Mutating a minibinder against a bacterial SCP orthologue domain

The target is a bacterial SCP orthologue domain-containing protein from Actinomycetes.

Target sequence: MRRAPDGATVRAAVEEVAPWLDDDEVDAPGRSALAAAVRATAAVLAAELPGRAVEVRVPPFAAVQCIEGPRHTRGTPPNVVETDARTWLELATGRRSWQSAVSAGLVRASGTRAGEVASGLPVVRPGTRDWGHGGPGTYTRTAPPGSVRADRPEP

Starting binder sequence: MKYIIFIYPIYDMEDDEEKLVLGVQEEKEIGGEKVTKMLYSKSVKLNKENVIKPIEEFLEFVKKLLQ

All structures and binding outcomes here are computed, and none has been measured.

Binder I10, in the first strand, packs against target R57, P59, A62 and A63. Assume I10L were introduced into the starting design, our reference. Is binding predicted to drop?

Prediction: No, it stays about level, so the reference stands. Leucine keeps those contacts and adds target P60, suggesting that either hydrophobic isomer fits.

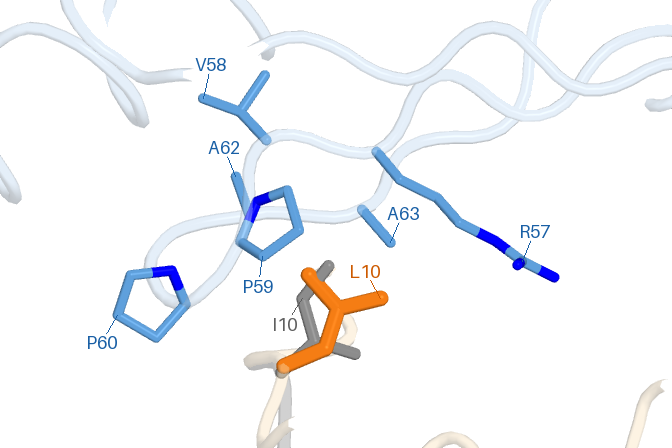
I10L beside target R57, P59, P60, A62 and A63, with the old side chain gray, the new one orange and target residues blue. In every panel, a dashed line is a polar contact in that particular model; the description keeps to bonds found in a majority of the models.

Binder M38, in the third strand, rests on target P78 and V80, and its backbone hydrogen-bonds to target S110. Is binding better after M38L, or not?

Prediction: Better, yes, and this variant becomes the reference. Leucine keeps V80 and S110 and trades P78 for target T76, while binder S41 gains packing and a backbone hydrogen bond with T76. The shorter, branched side chain may let the strand settle closer to that target loop.

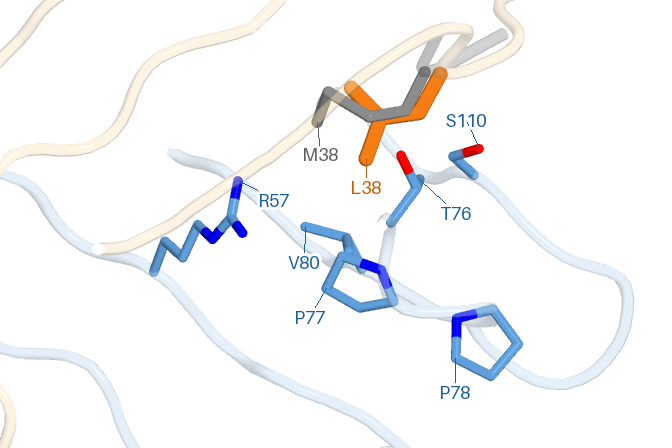
M38L with target T76, P77, P78, V80 and S110.

Binder E14, in a loop, touches target M1 and Q65 and forms a salt bridge with target R52. How does E14N change affinity?

Prediction: It probably leaves it unchanged, and E14 stays. Asparagine gives up the salt bridge but packs on Q65 and hydrogen-bonds to its backbone, which may compensate.

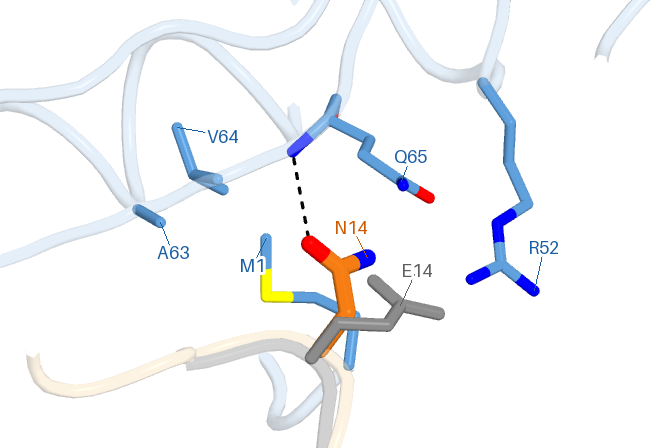
E14N with target M1, R52 and Q65.

Binder M13 lies against target R2, R39, A62 and V64, with backbone hydrogen bonds to target R2 and A63. Would swapping the reference for the M13D variant improve binding?

Prediction: No, it is a major setback. Aspartate retains only the A63 bond and V64 contact, and binder L38 loses target T76. A short, charged group is probably a poor substitute for a long nonpolar one on this largely greasy patch.

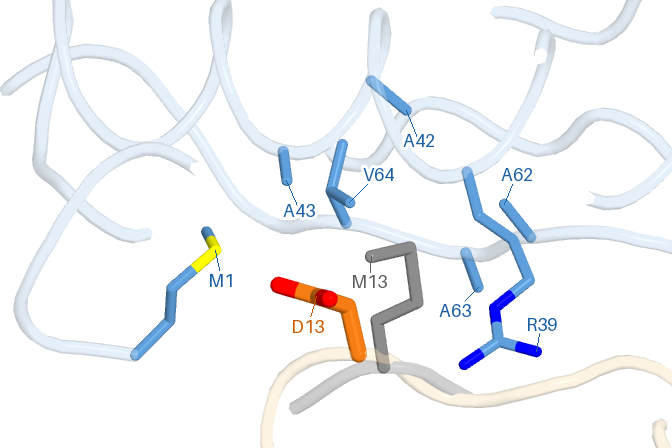
M13D with target R39, A42, A43, A62, A63 and V64.

Binder F6, in the first strand, only grazes target R57 and E82. Assume F6Y were introduced. Is binding predicted to drop?

Prediction: Yes, it drops. Tyrosine merely brushes E82, and binder L38 and S41 both stop packing on target T76. The added hydroxyl finds no evident partner and may disturb how the sheet sits.

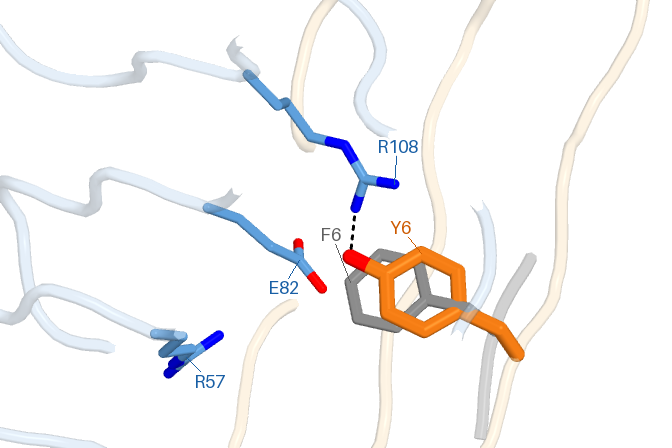
F6Y with target R57, E82 and R108.

Binder D12 has only a glancing contact with target A63. Is binding better after D12M, or not?

Prediction: Not better; it is essentially unchanged, and D12 stays. Methionine packs on A63, but covering so small a side chain apparently adds little.

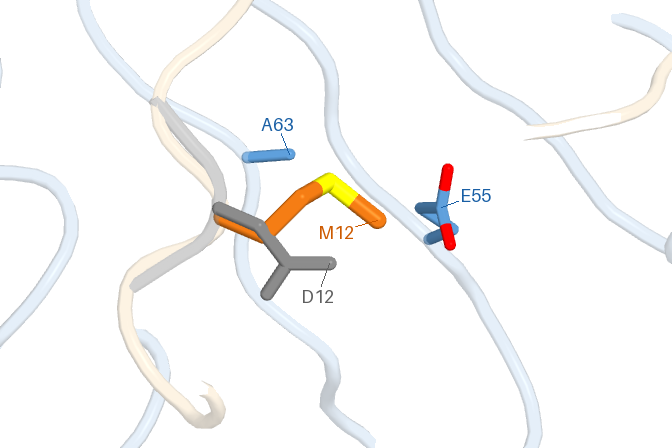
D12M with target E55 and A63.

Binder Y11 leans on target R39, and its backbone pairs with those of target P60 and A63. How does Y11E change affinity?

Prediction: It probably lowers it sharply. Glutamate keeps the backbone bonds and forms a salt bridge with R39. An ion pair, which competes with water, seems unable to replace the broad contact of an aromatic ring against arginine.

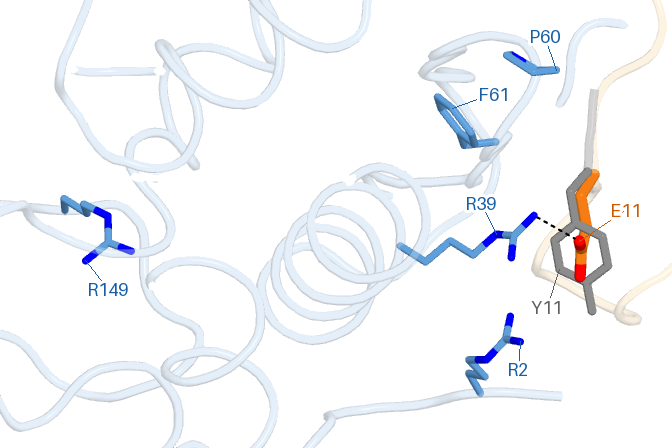
Y11E with target R2, R39, P60 and F61.

Binder I4, in the first strand, just reaches target R108. Would swapping the reference for the I4L variant improve binding?

Prediction: No, it is a setback. Leucine packs more fully on R108, so the contacts do not explain the loss. Isoleucine's stronger preference for strands may matter.

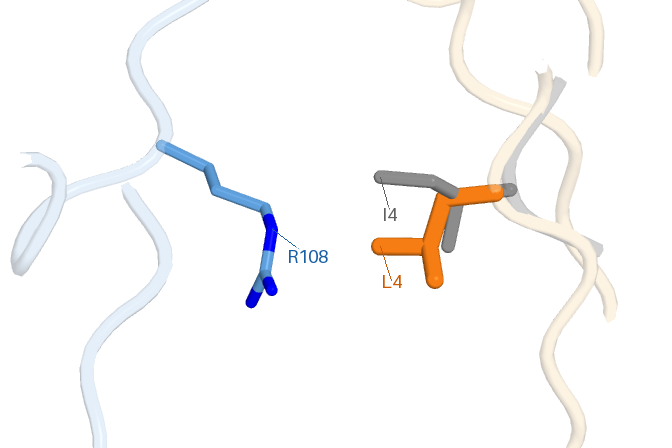
I4L with target R108.

Binder E14 still contacts target M1, R52 and Q65, with a salt bridge to R52. Assume E14F were introduced. Is binding predicted to drop?

Prediction: Yes, it falls. Phenylalanine packs on R52 alone. Since asparagine was tolerated, the position seems to need a polar interaction rather than a charge specifically, and the ring offers no hydrogen bond or salt bridge.

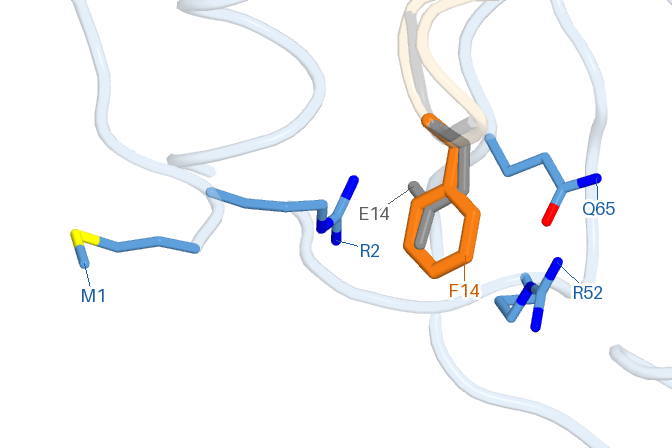
E14F with target M1, R2, R52 and Q65.

Binder L38 packs on target T76 and V80 and has a backbone hydrogen bond to target S110. Is binding better after L38H, or not?

Prediction: It is worse. Histidine touches target P78 and hydrogen-bonds to S110 but leaves T76 and V80, and binder S41 loses its backbone bond to T76. Both methionine and leucine reach V80, which suggests that this spot suits a nonpolar chain better than a polar ring.

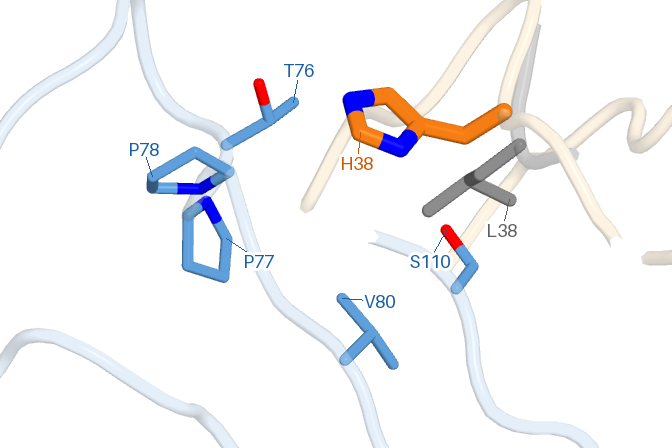
L38H with target T76, P78, V80 and S110.

Binder Y40, in the third strand, skims target T76. How does Y40F change affinity?

Prediction: It probably makes no real difference, so Y40 stays. Phenylalanine skims T76 too, although binder S41 stops packing there. The hydroxyl appears to contribute little.

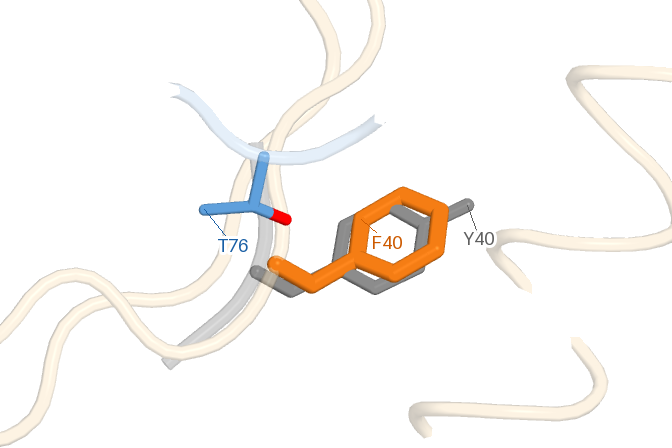
Y40F with target T76.

Binder L39 also makes only faint contact with target T76. Would swapping the reference for the L39F variant improve binding?

Prediction: No, it is a lateral change, and L39 stays. The ring remains peripheral. Binder E27 gains a salt bridge with target R108, while binder Q25 and S41 lose packing on target R108 and T76 respectively, and these shifts may cancel.

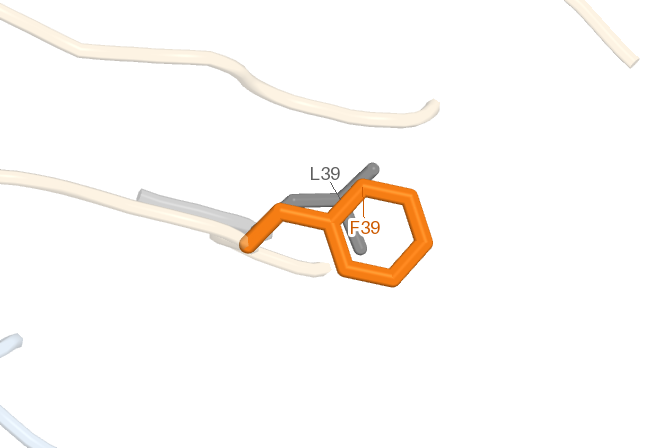
L39F, with no target residue close enough to be drawn.

Binder S41 hydrogen-bonds to target R57 and meets target T76 through packing and a backbone hydrogen bond. Assume S41R were introduced. Is binding predicted to drop?

Prediction: Yes, steeply. Arginine forms a salt bridge with target E55 but presses against R57, bringing like charges together. The T76 contacts disappear, and binder L38 comes away from target T76 and V80. Bulk and repulsion probably combine to pry the strand off.

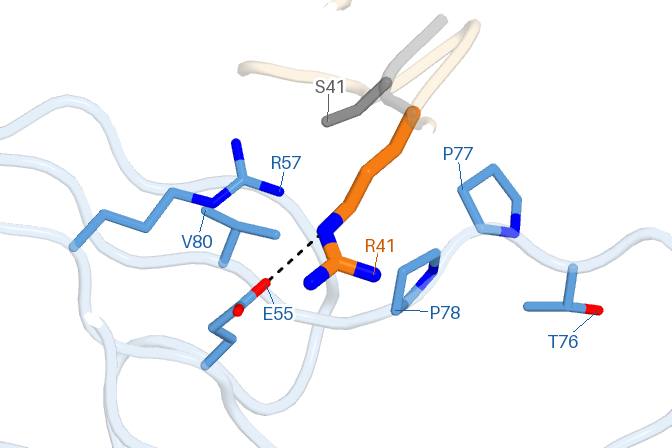
S41R with target E55, R57, T76 and V80.

Binder Y11 remains against target R39, with backbone bonds to target P60 and A63. Is binding better after Y11P, or not?

Prediction: It is much worse. Proline touches target F61 and keeps the A63 bond but loses R39 and P60. The binder shifts, and its L38 and S41 leave target T76. Binder K19 and V21 find target E55 and R57 respectively, but binder D12 nears the like-charged E55. Proline has no backbone NH to donate, which probably breaks the strand pairing, and like glutamate it removes the aromatic ring.

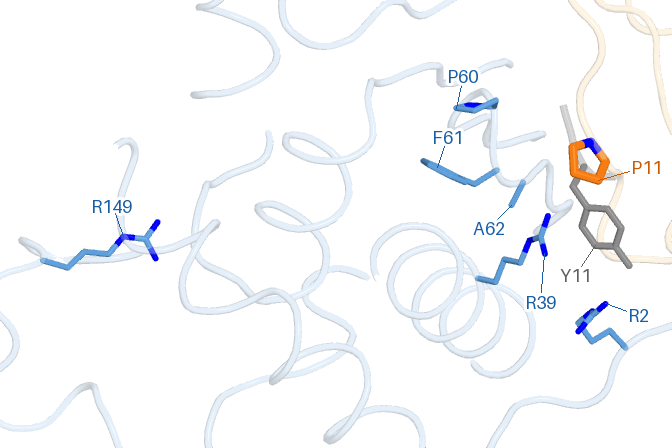
Y11P with target R39, P60, F61 and A62.

Binder E33, in the third strand, has no lasting contact with the target. How does E33I change affinity?

Prediction: It probably raises it, and this variant becomes the reference. Isoleucine makes no lasting contact either, and binder S41 stops packing on target T76, so the contacts do not account for the gain. A beta-branched residue might steady the binder's own strand.

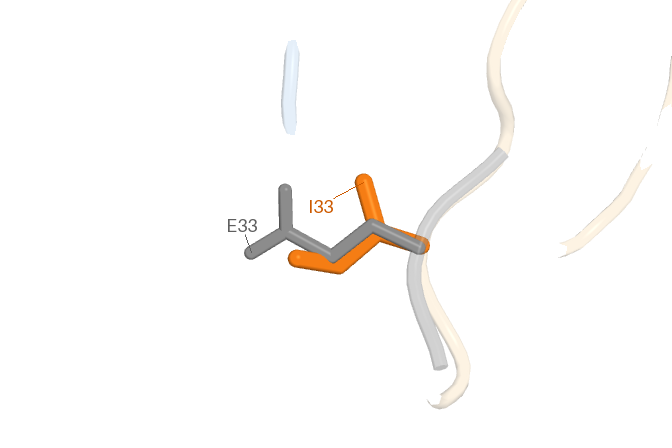
E33I, with no target residue near enough to be drawn.

Binder T36, further along that strand, lightly touches target R108 and A109. Would swapping the reference for the T36L variant improve binding?

Prediction: No, it is a step back. Leucine packs on both residues, and binder I4 gains packing on R108 while binder Q25 loses it. The larger side chain may crowd R108, or suit the strand less well than threonine.

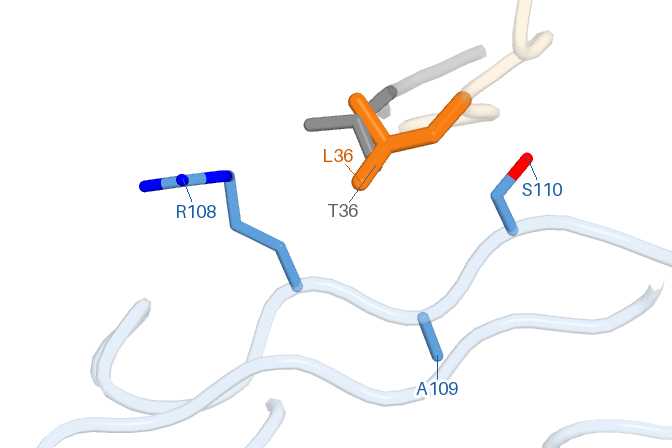
T36L with target R108, A109 and S110.

Binder Q25, in the second strand, packs on target R108 and hydrogen-bonds to it. Assume Q25Y were introduced. Is binding predicted to drop?

Prediction: No, it rises, and this variant becomes the reference. Tyrosine packs on target R108 and E82 and hydrogen-bonds to E82. Binder E27 gains a salt bridge with R108, binder T36 packs on it, and binder K34 hydrogen-bonds to the backbone of target G105. The ring may hold the arginine where these neighbors can reach it, while the hydroxyl engages the acid.

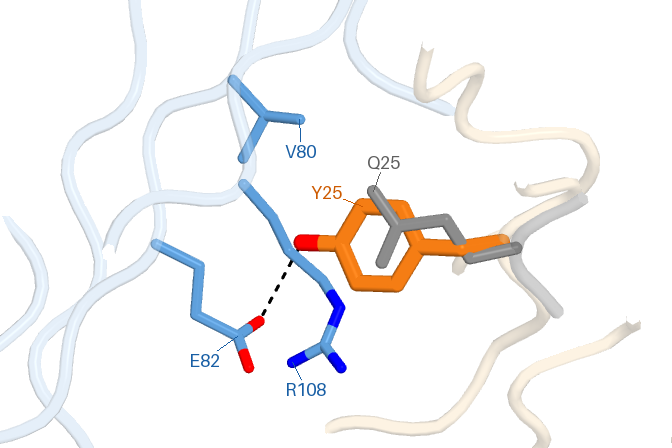
Q25Y with target V80, E82 and R108.

In this reference, binder I10 packs on target R57, P59, P60, A62 and A63. Is binding better after I10L, or not?

Prediction: Not better; it is about the same, and I10 stays. Leucine touches the same residues, again suggesting that the patch accepts either shape.

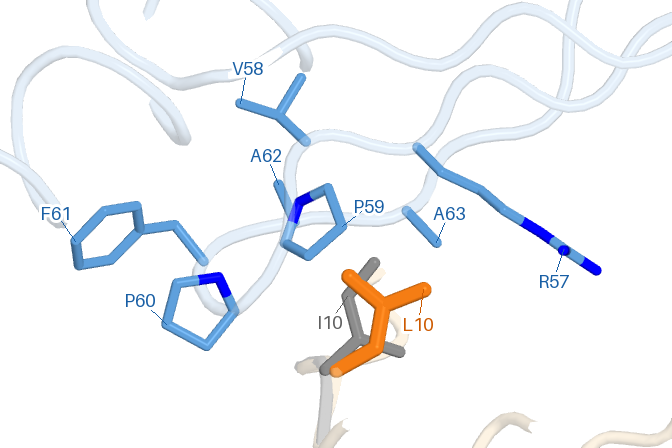
I10L with target R57, P59, P60, A62 and A63.

The best design carries M38L, E33I and Q25Y. It is predicted to bind far better than the start, and its interface is modelled with confidence.

Final binder sequence: MKYIIFIYPIYDMEDDEEKLVLGVYEEKEIGGIKVTKLLYSKSVKLNKENVIKPIEEFLEFVKKLLQ

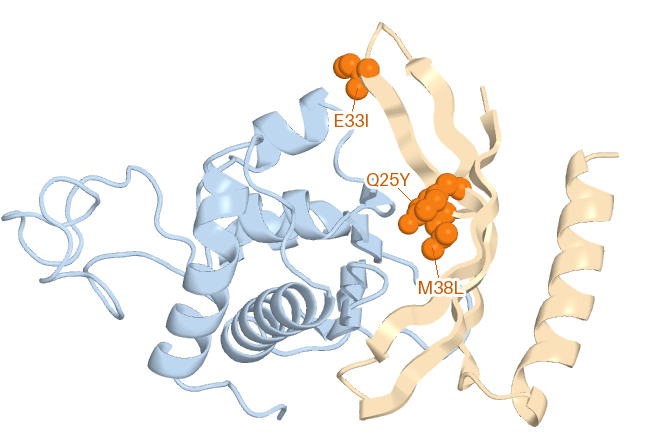
The final complex, with the target pale blue, the binder pale orange and the side chains that differ from the start as orange spheres.

Against this target, the predictions favor a binder whose backbone pairs with target P60 and A63 through positions 11 and 13. They favor tyrosine at binder position 11 against target R39, the long nonpolar methionine at 13 over target A62 and V64, and isoleucine or leucine at 10. Position 14 does best with a polar side chain, either glutamate or asparagine. Binder Y8 contacts target P59 and E82 in both the starting and final models, but its importance is untested.

Elsewhere, the predictions favor leucine at binder position 38 against target T76 and V80, a small hydrogen-bonding serine at 41 beside target R57, and tyrosine at 25 spanning target E82 and R108. Isoleucine is preferred at 33, away from the interface. They most strongly disfavor acids at 11 and 13, proline at 11 and arginine at 41, and also count against leucine at 4 or 36, tyrosine at 6, phenylalanine at 14 and histidine at 38. A new salt bridge or extra packing is not enough by itself to improve predicted binding, especially when it displaces contacts already in place.